Mutating a minibinder against an Actinokineospora DUF5753 protein

The target was a DUF5753 domain-containing protein from Actinokineospora, possibly a single domain of it.

Target sequence: MLEEPRGITTDPPDDRFVVSKRRGDEWFPEFLAQERVATRIVDGCPLVLPRLLQTADYARAVLTTKDDLDACVRARLGRQSVITGADGPTPYTAYLYWTVFERPVVPAAAMAAQARHVVALAARDNITIRVLTRDSGYTPLLDGAFTYLEFRAATPVTQFEHLTFGLASWHSRVIGGIRDTLEAADRAALDAAASADFITLVAEKWDRQA

Starting minibinder: MRGKVEADPNPNGPSSSENEELLREAEELFEEYGVEFDEDAEEFARELAEYFSASEVLAIFRILLRFF

Structure prediction before any mutation:
């Protein structure tokens, strides 16, 4: 990725977008570096669980790579130390629609384990999980998944994933719109305790189907 | 609206007529959202077309246009 300088002004860095073809699990080459320096990470996921919350079984089912699936699963799980590591884990919030937990991505026993894994993660001081239920109706989060990253001394970035491409944006209008989307999701979602209770109930439902 | 593309070049890039059709479709999409299809957006669309299909380019714009 190459950035052109703004040469003659003291204005903030250019508003810009970066688009790249999706290549297996990663489409944005600096993503891991950005995660490691972020001061806050927020995932909005209306359809499937975000990478940082996945069990090995779930990750294996959703990874599209043709090369060494076991290695790719281990790599994805290893990235989760950004929010679970002992040395200053990053503040993390996920806004998740209820259907994420009800979709049978993996067999019932593995779905129950996946749901309980999220509940266990939510018990950590730095991790907040918020569920949007059927009663939330429409929120702008339904328009597509994203990851929003804040930094100490740099412009926030929003990343969008599509079937065949990824899009990262530092543009002020996108940042503003994402913040508005997060505010709407925050108003509509269950609080953290109620969210954990909801997810636990779903895990119990999966147990009965196993 | 300004952007950069990070992808391997597509050796079967679009023809001039395919580009003009995409630009017409993009302009219609921008108008639907009430956003001006200016020279920066046109240049971005042309660059995207070197790497992505017309349907992908329009999908990229649909994501972006909701914020403008």
């Amino acid at each position: 990725m190459l950035e052109e300088p703004r040469g003659i002004t003291t204005d903030p860095p250019d508003d810009r977008f970066v688009v790249s073809k999706r290549r297996g699990d990663e489409w944005f080459p600096e993503f891991l570096a950005q995660e490691r320096v972020a001061t806050r990470i927020v995932d909005g996921c209306p359809l499937v669980l975000p990478r940082l919350l996945q069990t090995a079984d779930y990750a294996r089912a959703v990874l599209t790579t043709k090369d060494d699936l076991d290695a790719c699963v281990r790599a994805r799980l290893g990235r989760q130390s950004v929010i679970t590591g002992a040395d200053g884990p990053t503040p993390y919030t996920a806004y998740l629609y209820w259907t994420v937990f009800e979709r049978p991505v993996v067999p019932a026993a593995a779905m129950a384990a996946q749901a309980r894994h999220v509940v266990a993660l939510a018990a950590r001081d730095n991790i907040t999980i918020r569920v949007l239920t059927r009663d939330s109706g429409y929120t702008p989060l339904l328009d597509g998944a994203f990851t929003y990253l804040e930094f100490r001394a740099a412009t926030p970035v929003t990343q969008f994933e599509h079937l065949t491409f990824g899009l990262a944006s530092w543009h002020s209008r996108v940042i503003g719109g994402i913040r508005d989307t997060l505010e709407a999701a925050d108003r509509a979602a269950l609080d953290a305790a109620a969210s954990a209770d909801f997810i636990t109930l779903v895990a119990e439902k999966w147990d009965r189907q196993a | 609206m300004r952007g950069k593309v990070e992808a391997d070049p597509n050796p079967n890039g679009p023809s001039s007529s395919e580009n003009e059709e995409l630009l017409r479709e993009a302009e219609e999409l921008f108008e639907e959202y009430g956003v001006e299809f200016d020279e920066d957006a046109e240049e971005f669309a042309r660059e995207l077309a070197e790497y992505f299909s017309a349907s992908e380019v329009l999908a990229i714009f649909r994501i972006l246009l909701r914020f403008f």

Every structure and outcome here is a computer model's prediction, and none was measured in the lab.

For the Phe52Ser + Leu64Trp design, the predicted strength of binding shrank sharply. In the starting binder, loop residue Phe52 had rested against the target's Val19, Ser20, Lys21 and Phe165, while Leu64, in the third helix, met the target's Phe17 and Leu167. The mutant could not be placed reliably on the target. Removing a ring from one hydrophobic site and forcing a larger one into another may each have hurt. The starting design remained the incumbent, the best so far.

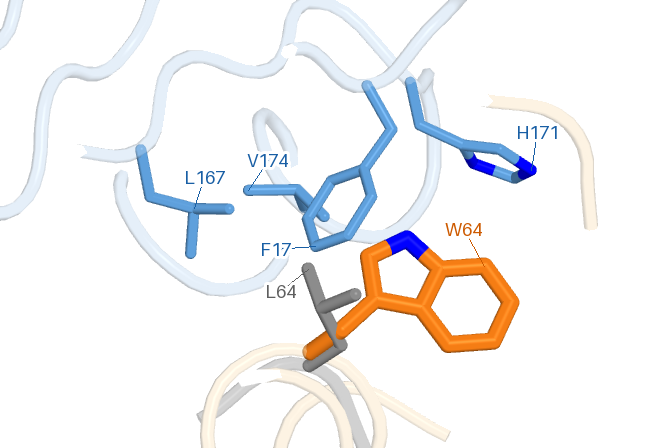
Leu64Trp near the target's Phe17, Leu167, His171 and Val174, with the old side chain gray, the new one orange and target residues blue. Dashes in these pictures mark polar contacts in a single prediction; a bond that most other predictions lack is treated as absent in the text.

Honestly, the Phe52Met + Glu56Pro + Arg66Gln + Phe67Leu mutant looked like a long step backward in predicted binding. Its position on the target was also uncertain, so only the old contacts offered clues. The binder's Glu56 had formed a salt bridge with target Lys21 and a hydrogen bond with Thr164, Arg66 had paired with target Asp143, and Phe67 had covered target Phe160, Val174, Gly177 and Ile178. The mutations removed both charges and both rings, and proline could have strained the third helix. The blame could not be divided.

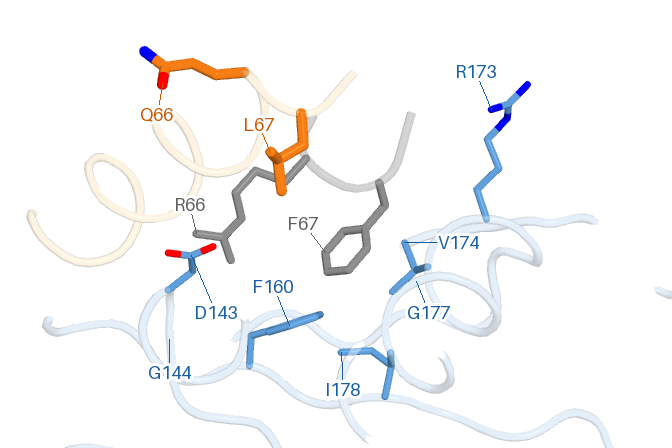
Phe67Leu and Arg66Gln, laid onto the earlier design's pose, near the target's Asp143, Phe160, Val174 and Ile178.

Phe52Arg + Leu64Tyr was predicted to be strongly unfavorable for binding the target. The new Arg52 hydrogen-bonded to the backbone of target Ser20 and lay against Lys21, but gave up the hydrophobic Val19 and Phe165. The binder's Tyr64 kept target Phe17 and exchanged Leu167 for Val174. The binder's Ala7, Tyr51 and Glu56 all lost interactions with target Lys21 as well. A new polar bond was apparently poor compensation for this disruption.

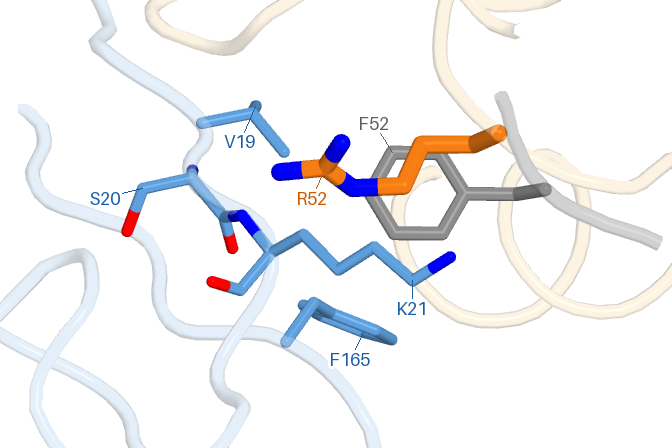
Phe52Arg beside the target's Val19, Ser20, Lys21 and Phe165.

As a result of Gly3Trp + Leu64Ile + Phe67Val + Phe68Tyr, predicted affinity was neither gained nor lost. On the binder, Trp3 leaned on target Phe17, which glycine had only grazed, and Ile64 kept leucine's partners. Val67 held target Val174 and Gly177 but fell short of Phe160 and Ile178. At the binder's C-terminus, Tyr68 left target Phe17, stayed against His171 and Arg173, and added hydrogen bonds to them. Gains and losses may have cancelled, and none of the mutations was kept.

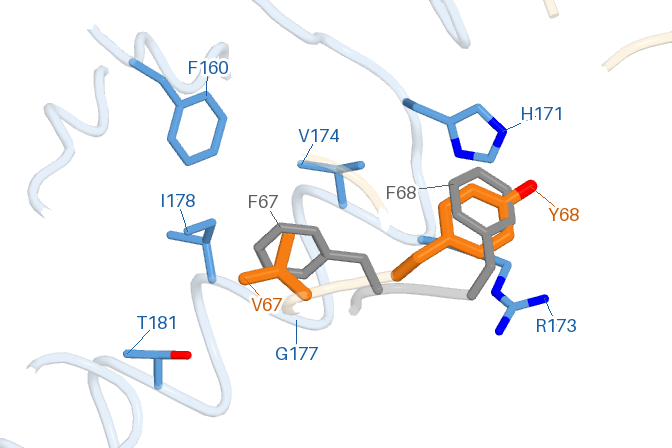
Phe67Val and Phe68Tyr near the target's Phe160, His171, Arg173, Val174 and Ile178.

The predicted outcome of Ile63Val + Arg66Asn + Phe67Arg + Phe68Leu was a large loss of binding to the target. In the binder's third helix, Ile63 had touched target Phe160, Phe165 and Leu167, and the shorter valine no longer reached Phe160. Asn66 lost target Asp143. Arg67 stayed on target Phe160 and bonded to the backbone of Gly144, but abandoned the helix bearing Val174 and Ile178. The binder's Leu68 had only a backbone hydrogen bond to target Arg173. Much of the hydrophobic cover at this end was gone, a likely reason for the drop.

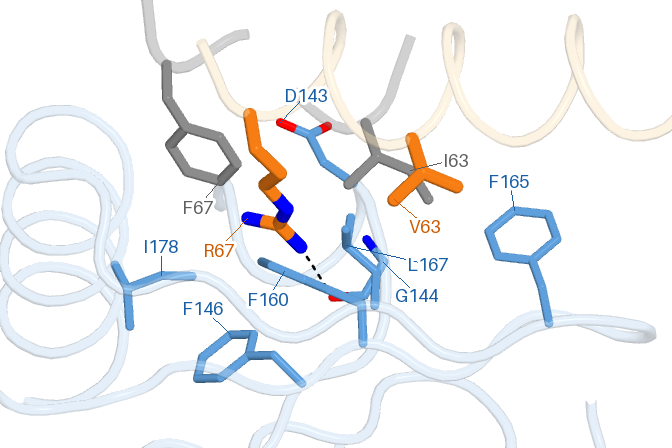
Phe67Arg and Ile63Val near the target's Gly144, Phe160, Phe165, Leu167 and Ile178.

For the Ser55Asp design, the predicted strength of binding persisted. Position 55 lay in the binder's third helix, and neither serine nor aspartate made lasting contact with the target. The added charge presumably had nothing to attract or repel, and the incumbent stayed.

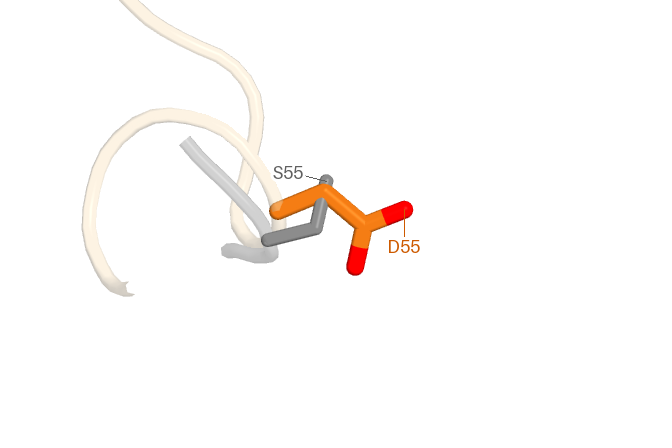
Ser55Asp, with no target residue close enough to be drawn.

The Arg2Phe + Phe68Asp mutant looked like a step backward in modelled binding. Binder position 2 only skimmed the target with either side chain. Asp68 formed a salt bridge with target Arg173 but lost the contacts the ring had made with Phe17 and His171. Elsewhere the binder's Asp8 paired with target Arg23, while Met1 and Leu48 came away from target Phe17 and Val19. The new charge pairs seemed to be worth less than the nonpolar contact given up.

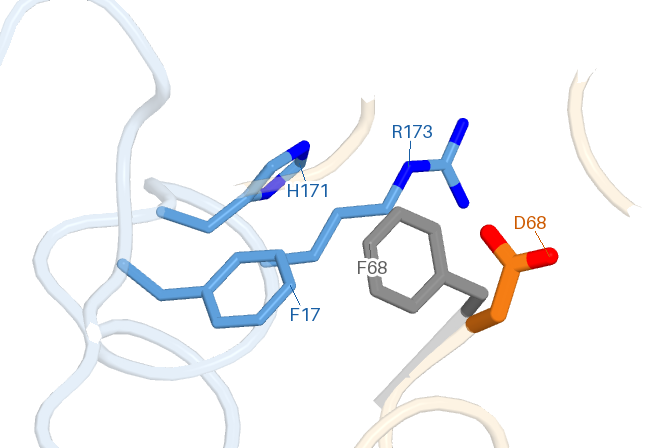
Phe68Asp near the target's Phe17, His171 and Arg173.

Glu6Ser had no predicted effect on binding to the target. Residue 6 belonged to the binder's short strand, which paired with the target's strand at Val19. That backbone hydrogen bonding survived, as expected for an interaction that needs no particular side chain. Serine also touched target Ser20 and hydrogen-bonded to Glu30, but these additions brought no clear benefit and it was not retained.

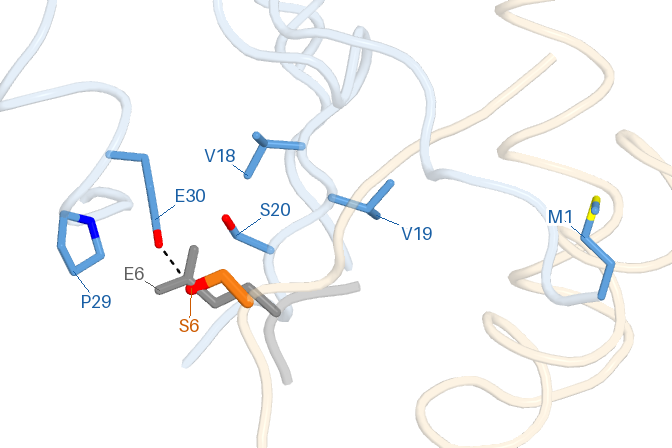
Glu6Ser near the target's Val19, Ser20 and Glu30.

As a result of Glu6Asn + Asn10Ser + Phe44Trp + Glu56Asp, predicted affinity toward the target was gained, and this design became the incumbent. In the binder's second helix, Trp44 spanned target Phe17 and Val19, where phenylalanine had reached only Phe17. Asn6 kept the strand pairing and touched target Ser20, while Ser10 just brushed target Lys21. Asp56 lost the salt bridge to target Lys21 but kept the hydrogen bond to Thr164 and met Phe165. The binder's Asp8 also paired with target Arg23, and Phe52 left target Ser20. Broader cover of the target's strand by tryptophan was a plausible contributor, though no mutation was isolated.

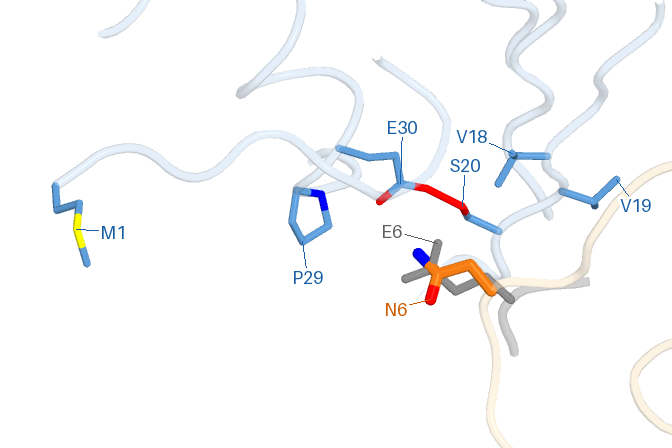
Glu6Asn near the target's Val18, Val19, Ser20 and Glu30.

The predicted outcome of Lys4Arg + Val5Ile was no real change in binding. Both positions lay in the binder's strand. Arg4 kept lysine's backbone hydrogen bonds to target Phe17 and Val19 and added contact with Asp15 and Val18. Ile5, like valine, was only marginally in touch with target Val19. These conservative changes left the pairing intact and were not carried forward.

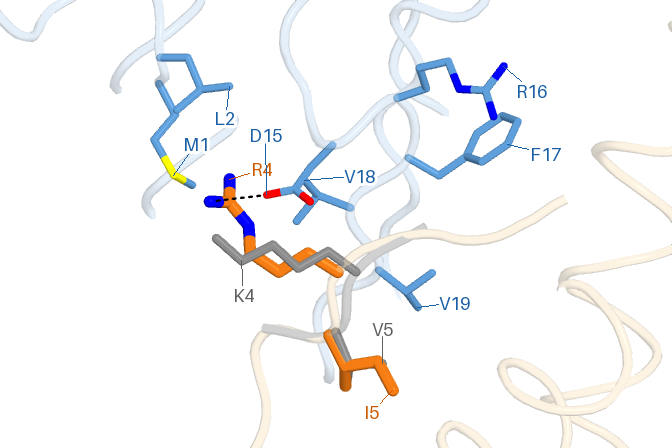
Lys4Arg and Val5Ile along the target's Asp15, Phe17, Val18 and Val19.

For the Leu64Tyr + Phe67Met design, the predicted strength of binding fell steeply. The binder's Met67 retained all of phenylalanine's partners, but Tyr64 again lost target Leu167, reaching His171 and Val174 instead. The binder's Phe68 came off target Phe17, and Asp56 off target Phe165. Every design with an aromatic residue at 64 had now fared badly, suggesting that the space beside target Leu167 was too tight for a ring, although each had carried another mutation.

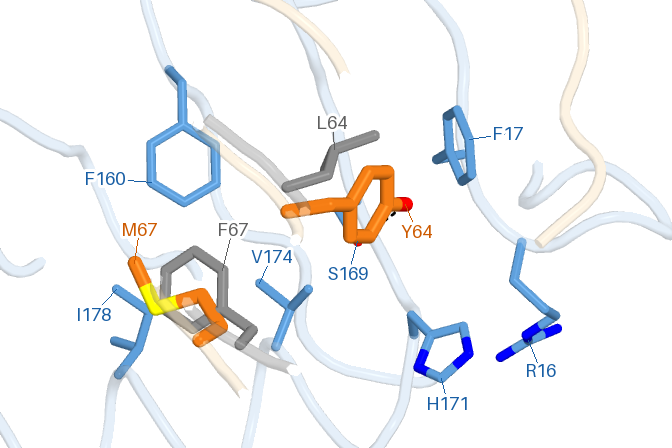
Phe67Met and Leu64Tyr near the target's Phe17, Phe160, His171, Val174 and Ile178.

Honestly, the Lys4Arg mutant on its own looked like a wash in the predictions. The binder's Arg4 made the same backbone hydrogen bonds to target Phe17 and Val19, and the extra side-chain contacts seen alongside Val5Ile did not recur. This position appeared to work mainly through its backbone, and lysine stayed.

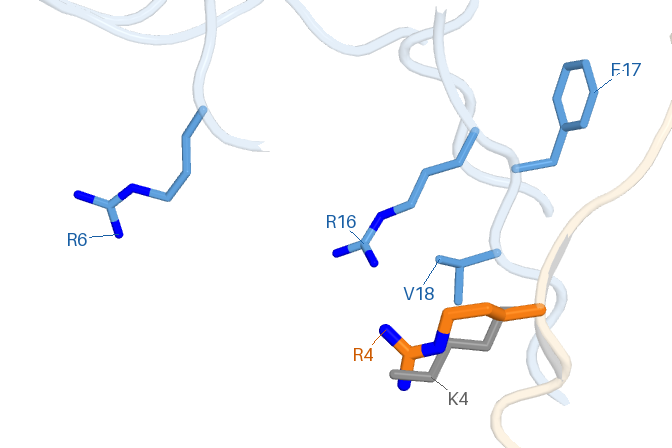
Lys4Arg near the target's Arg16, Phe17 and Val18.

Phe67Val + Phe68Glu was computed to be highly unfavorable for binding. The binder's Val67 touched target Phe160 and Val174 but lost Gly177 and Ile178. Glu68 formed a salt bridge with target Arg173 and gave up Phe17 and His171, much as aspartate had. The binder's Phe52 regained target Ser20, to no evident benefit. Valine at 67 had been tolerated in a design with tyrosine at 68, so the missing terminal ring was the likelier problem, although that design had other differences too.

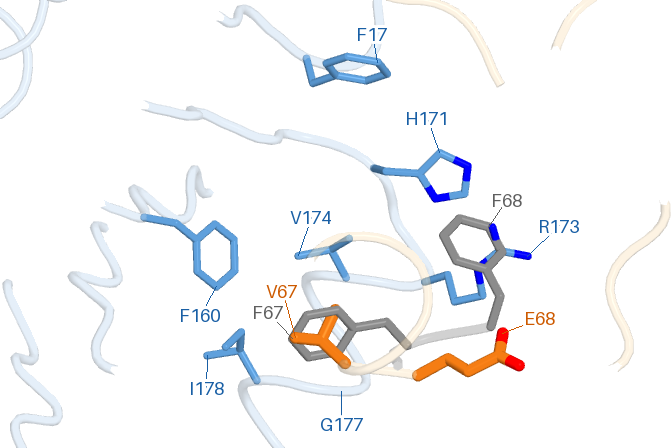
Phe67Val and Phe68Glu near the target's Phe17, Phe160, His171, Arg173 and Val174.

With Phe68Trp, affinity toward the target was expected to be neither gained nor lost. The binder's Trp68 lay against the same target residues as phenylalanine had: Phe17, His171 and Arg173. A flat aromatic face seemed to suit this spot, but enlarging it added nothing, and Phe68 remained.

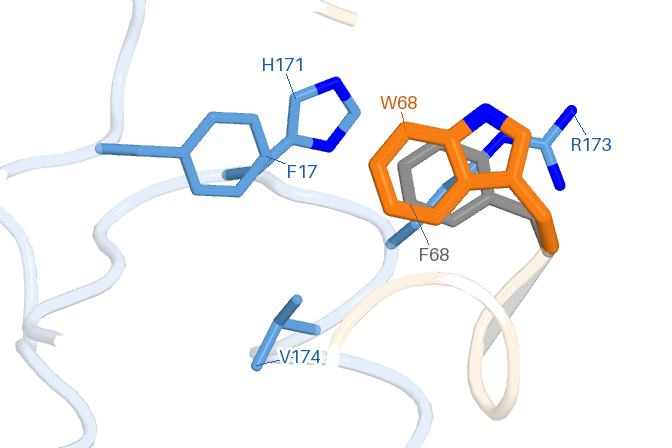
Phe68Trp near the target's Phe17, His171, Arg173 and Val174.

The predicted outcome of Ala7Gly was a gain in binding to the target, making this design the incumbent. Ala7, in the loop just after the binder's strand, had pressed against target Lys21, whereas glycine hardly reached it. The neighboring Asp8, however, gained a backbone hydrogen bond to target Lys21, while the binder's Asp56 slipped off target Phe165. Removing the methyl group probably gave the loop the room or flexibility to make that bond. Here the gain could be credited to a single mutation.

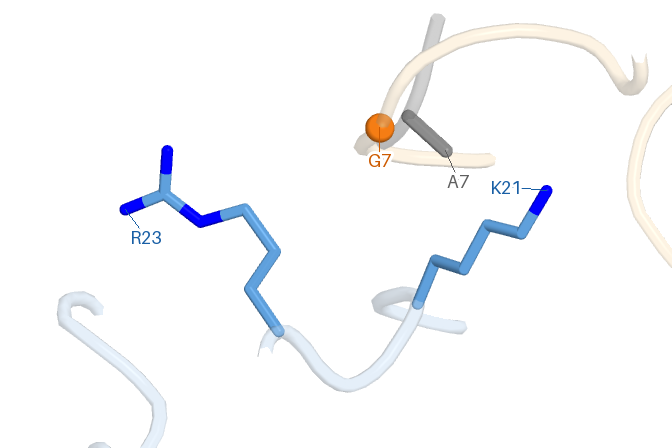
Ala7Gly near the target's Lys21 and Arg23.

For the Leu64Ile + Phe67Asn design, the predicted strength of binding grew, and it replaced the incumbent. The binder's Ile64 kept target Phe17 and Leu167. Asn67 still met target Phe160, Val174 and Ile178, though not Gly177. The binder's Phe68 shifted from target Phe17 to Val174 and lost a backbone hydrogen bond to Arg173. Elsewhere Arg2 gained contact with target Asp15, and Ser10 lost a hydrogen bond to target Lys21. The contacts did not explain why a polar residue did well on this hydrophobic patch, and neither mutation was tested alone.

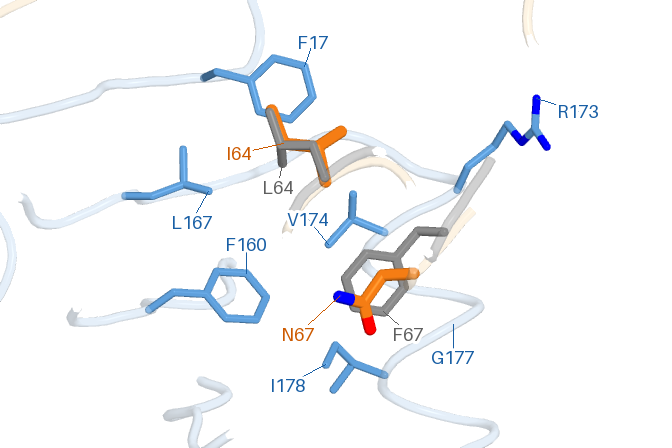
Phe67Asn and Leu64Ile near the target's Phe17, Phe160, Leu167, Val174 and Ile178.

The Asp8Asn + Tyr51Arg + Ile60Val + Phe68Leu mutant looked like a major step backward in predicted affinity. The binder's Asn8 lost the backbone hydrogen bond to target Lys21, as did Asn6, although Arg51 kept the one tyrosine had made. Val60, in the third helix, still touched target Val19 and Phe165 with a smaller side chain. The binder's Leu68 held only target Arg173, losing His171 and Val174. The interface seemed to have loosened at both ends of the binder chain.

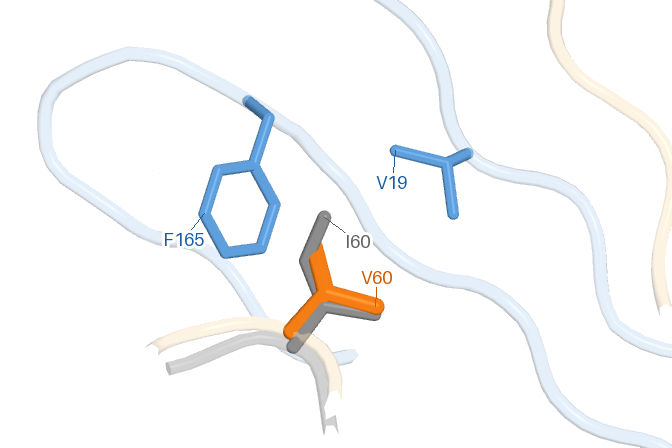
Ile60Val beside the target's Val19 and Phe165.

Tyr51Asp was predicted to be unfavorable for binding the target, and the incumbent stood. Position 51, in the binder's second helix, kept its backbone hydrogen bond to target Lys21. Yet the binder's Asn6 and Asp8 lost theirs to that residue and Arg2 left target Asp15, while Asp56 regained target Phe165. Similar losses had accompanied arginine at 51, so the tyrosine ring may have helped hold the binder's N-terminal segment in place.

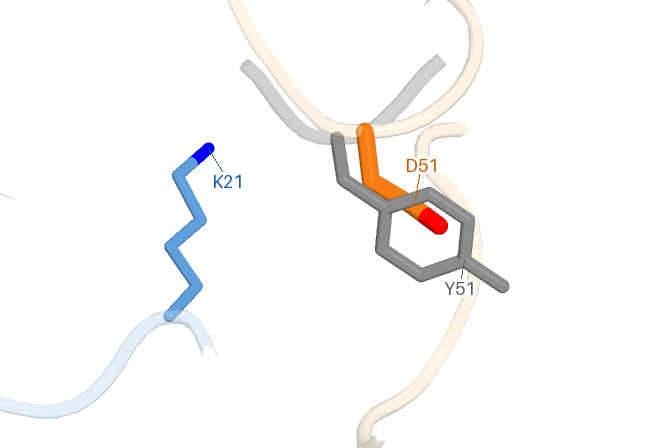
Tyr51Asp beside the target's Lys21.

The best design overall carried Glu6Asn + Ala7Gly + Asn10Ser + Phe44Trp + Glu56Asp + Leu64Ile + Phe67Asn. It was predicted to bind far better than the starting design, and its interface was modelled with confidence.

Final sequence: MRGKVNGDPSPNGPSSSENEELLREAEELFEEYGVEFDEDAEEWARELAEYFSASDVLAIFRIILRNF

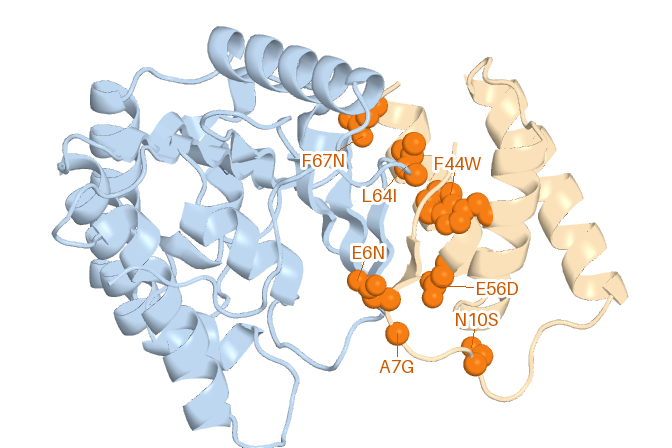
The final complex, with the target pale blue, the binder pale orange and side chains that differ from the start shown as orange spheres.

The predictions favored a binder that paired with the target's strand from Phe17 to Lys21, using backbone hydrogen bonds from binder positions 4, 6, 8 and 51. The side chains tried at 4 and 6 were tolerated, while glycine was preferred at 7 and tyrosine at 51. They also favored hydrophobic cover over the target's Phe17, Val19, Phe160, Phe165 and Leu167, supplied by the binder's Trp44, Leu48, Phe52, Ile60 and Ile63, with leucine or isoleucine at 64. At the rim, the binder's Asp56 bonded to target Thr164 and Arg66 to target Asp143. Binder position 68 did best with an aromatic ring against target His171 and Arg173. Position 67 did not require a ring, and asparagine there was favored together with Ile64.

The changes to avoid, judged mostly from designs with several mutations, were replacing the binder's Phe52, Tyr51 or Arg66, putting an aromatic residue at 64 or proline at 56, and exchanging the ring at 68 for leucine or an acid, even when the acid formed a salt bridge with target Arg173.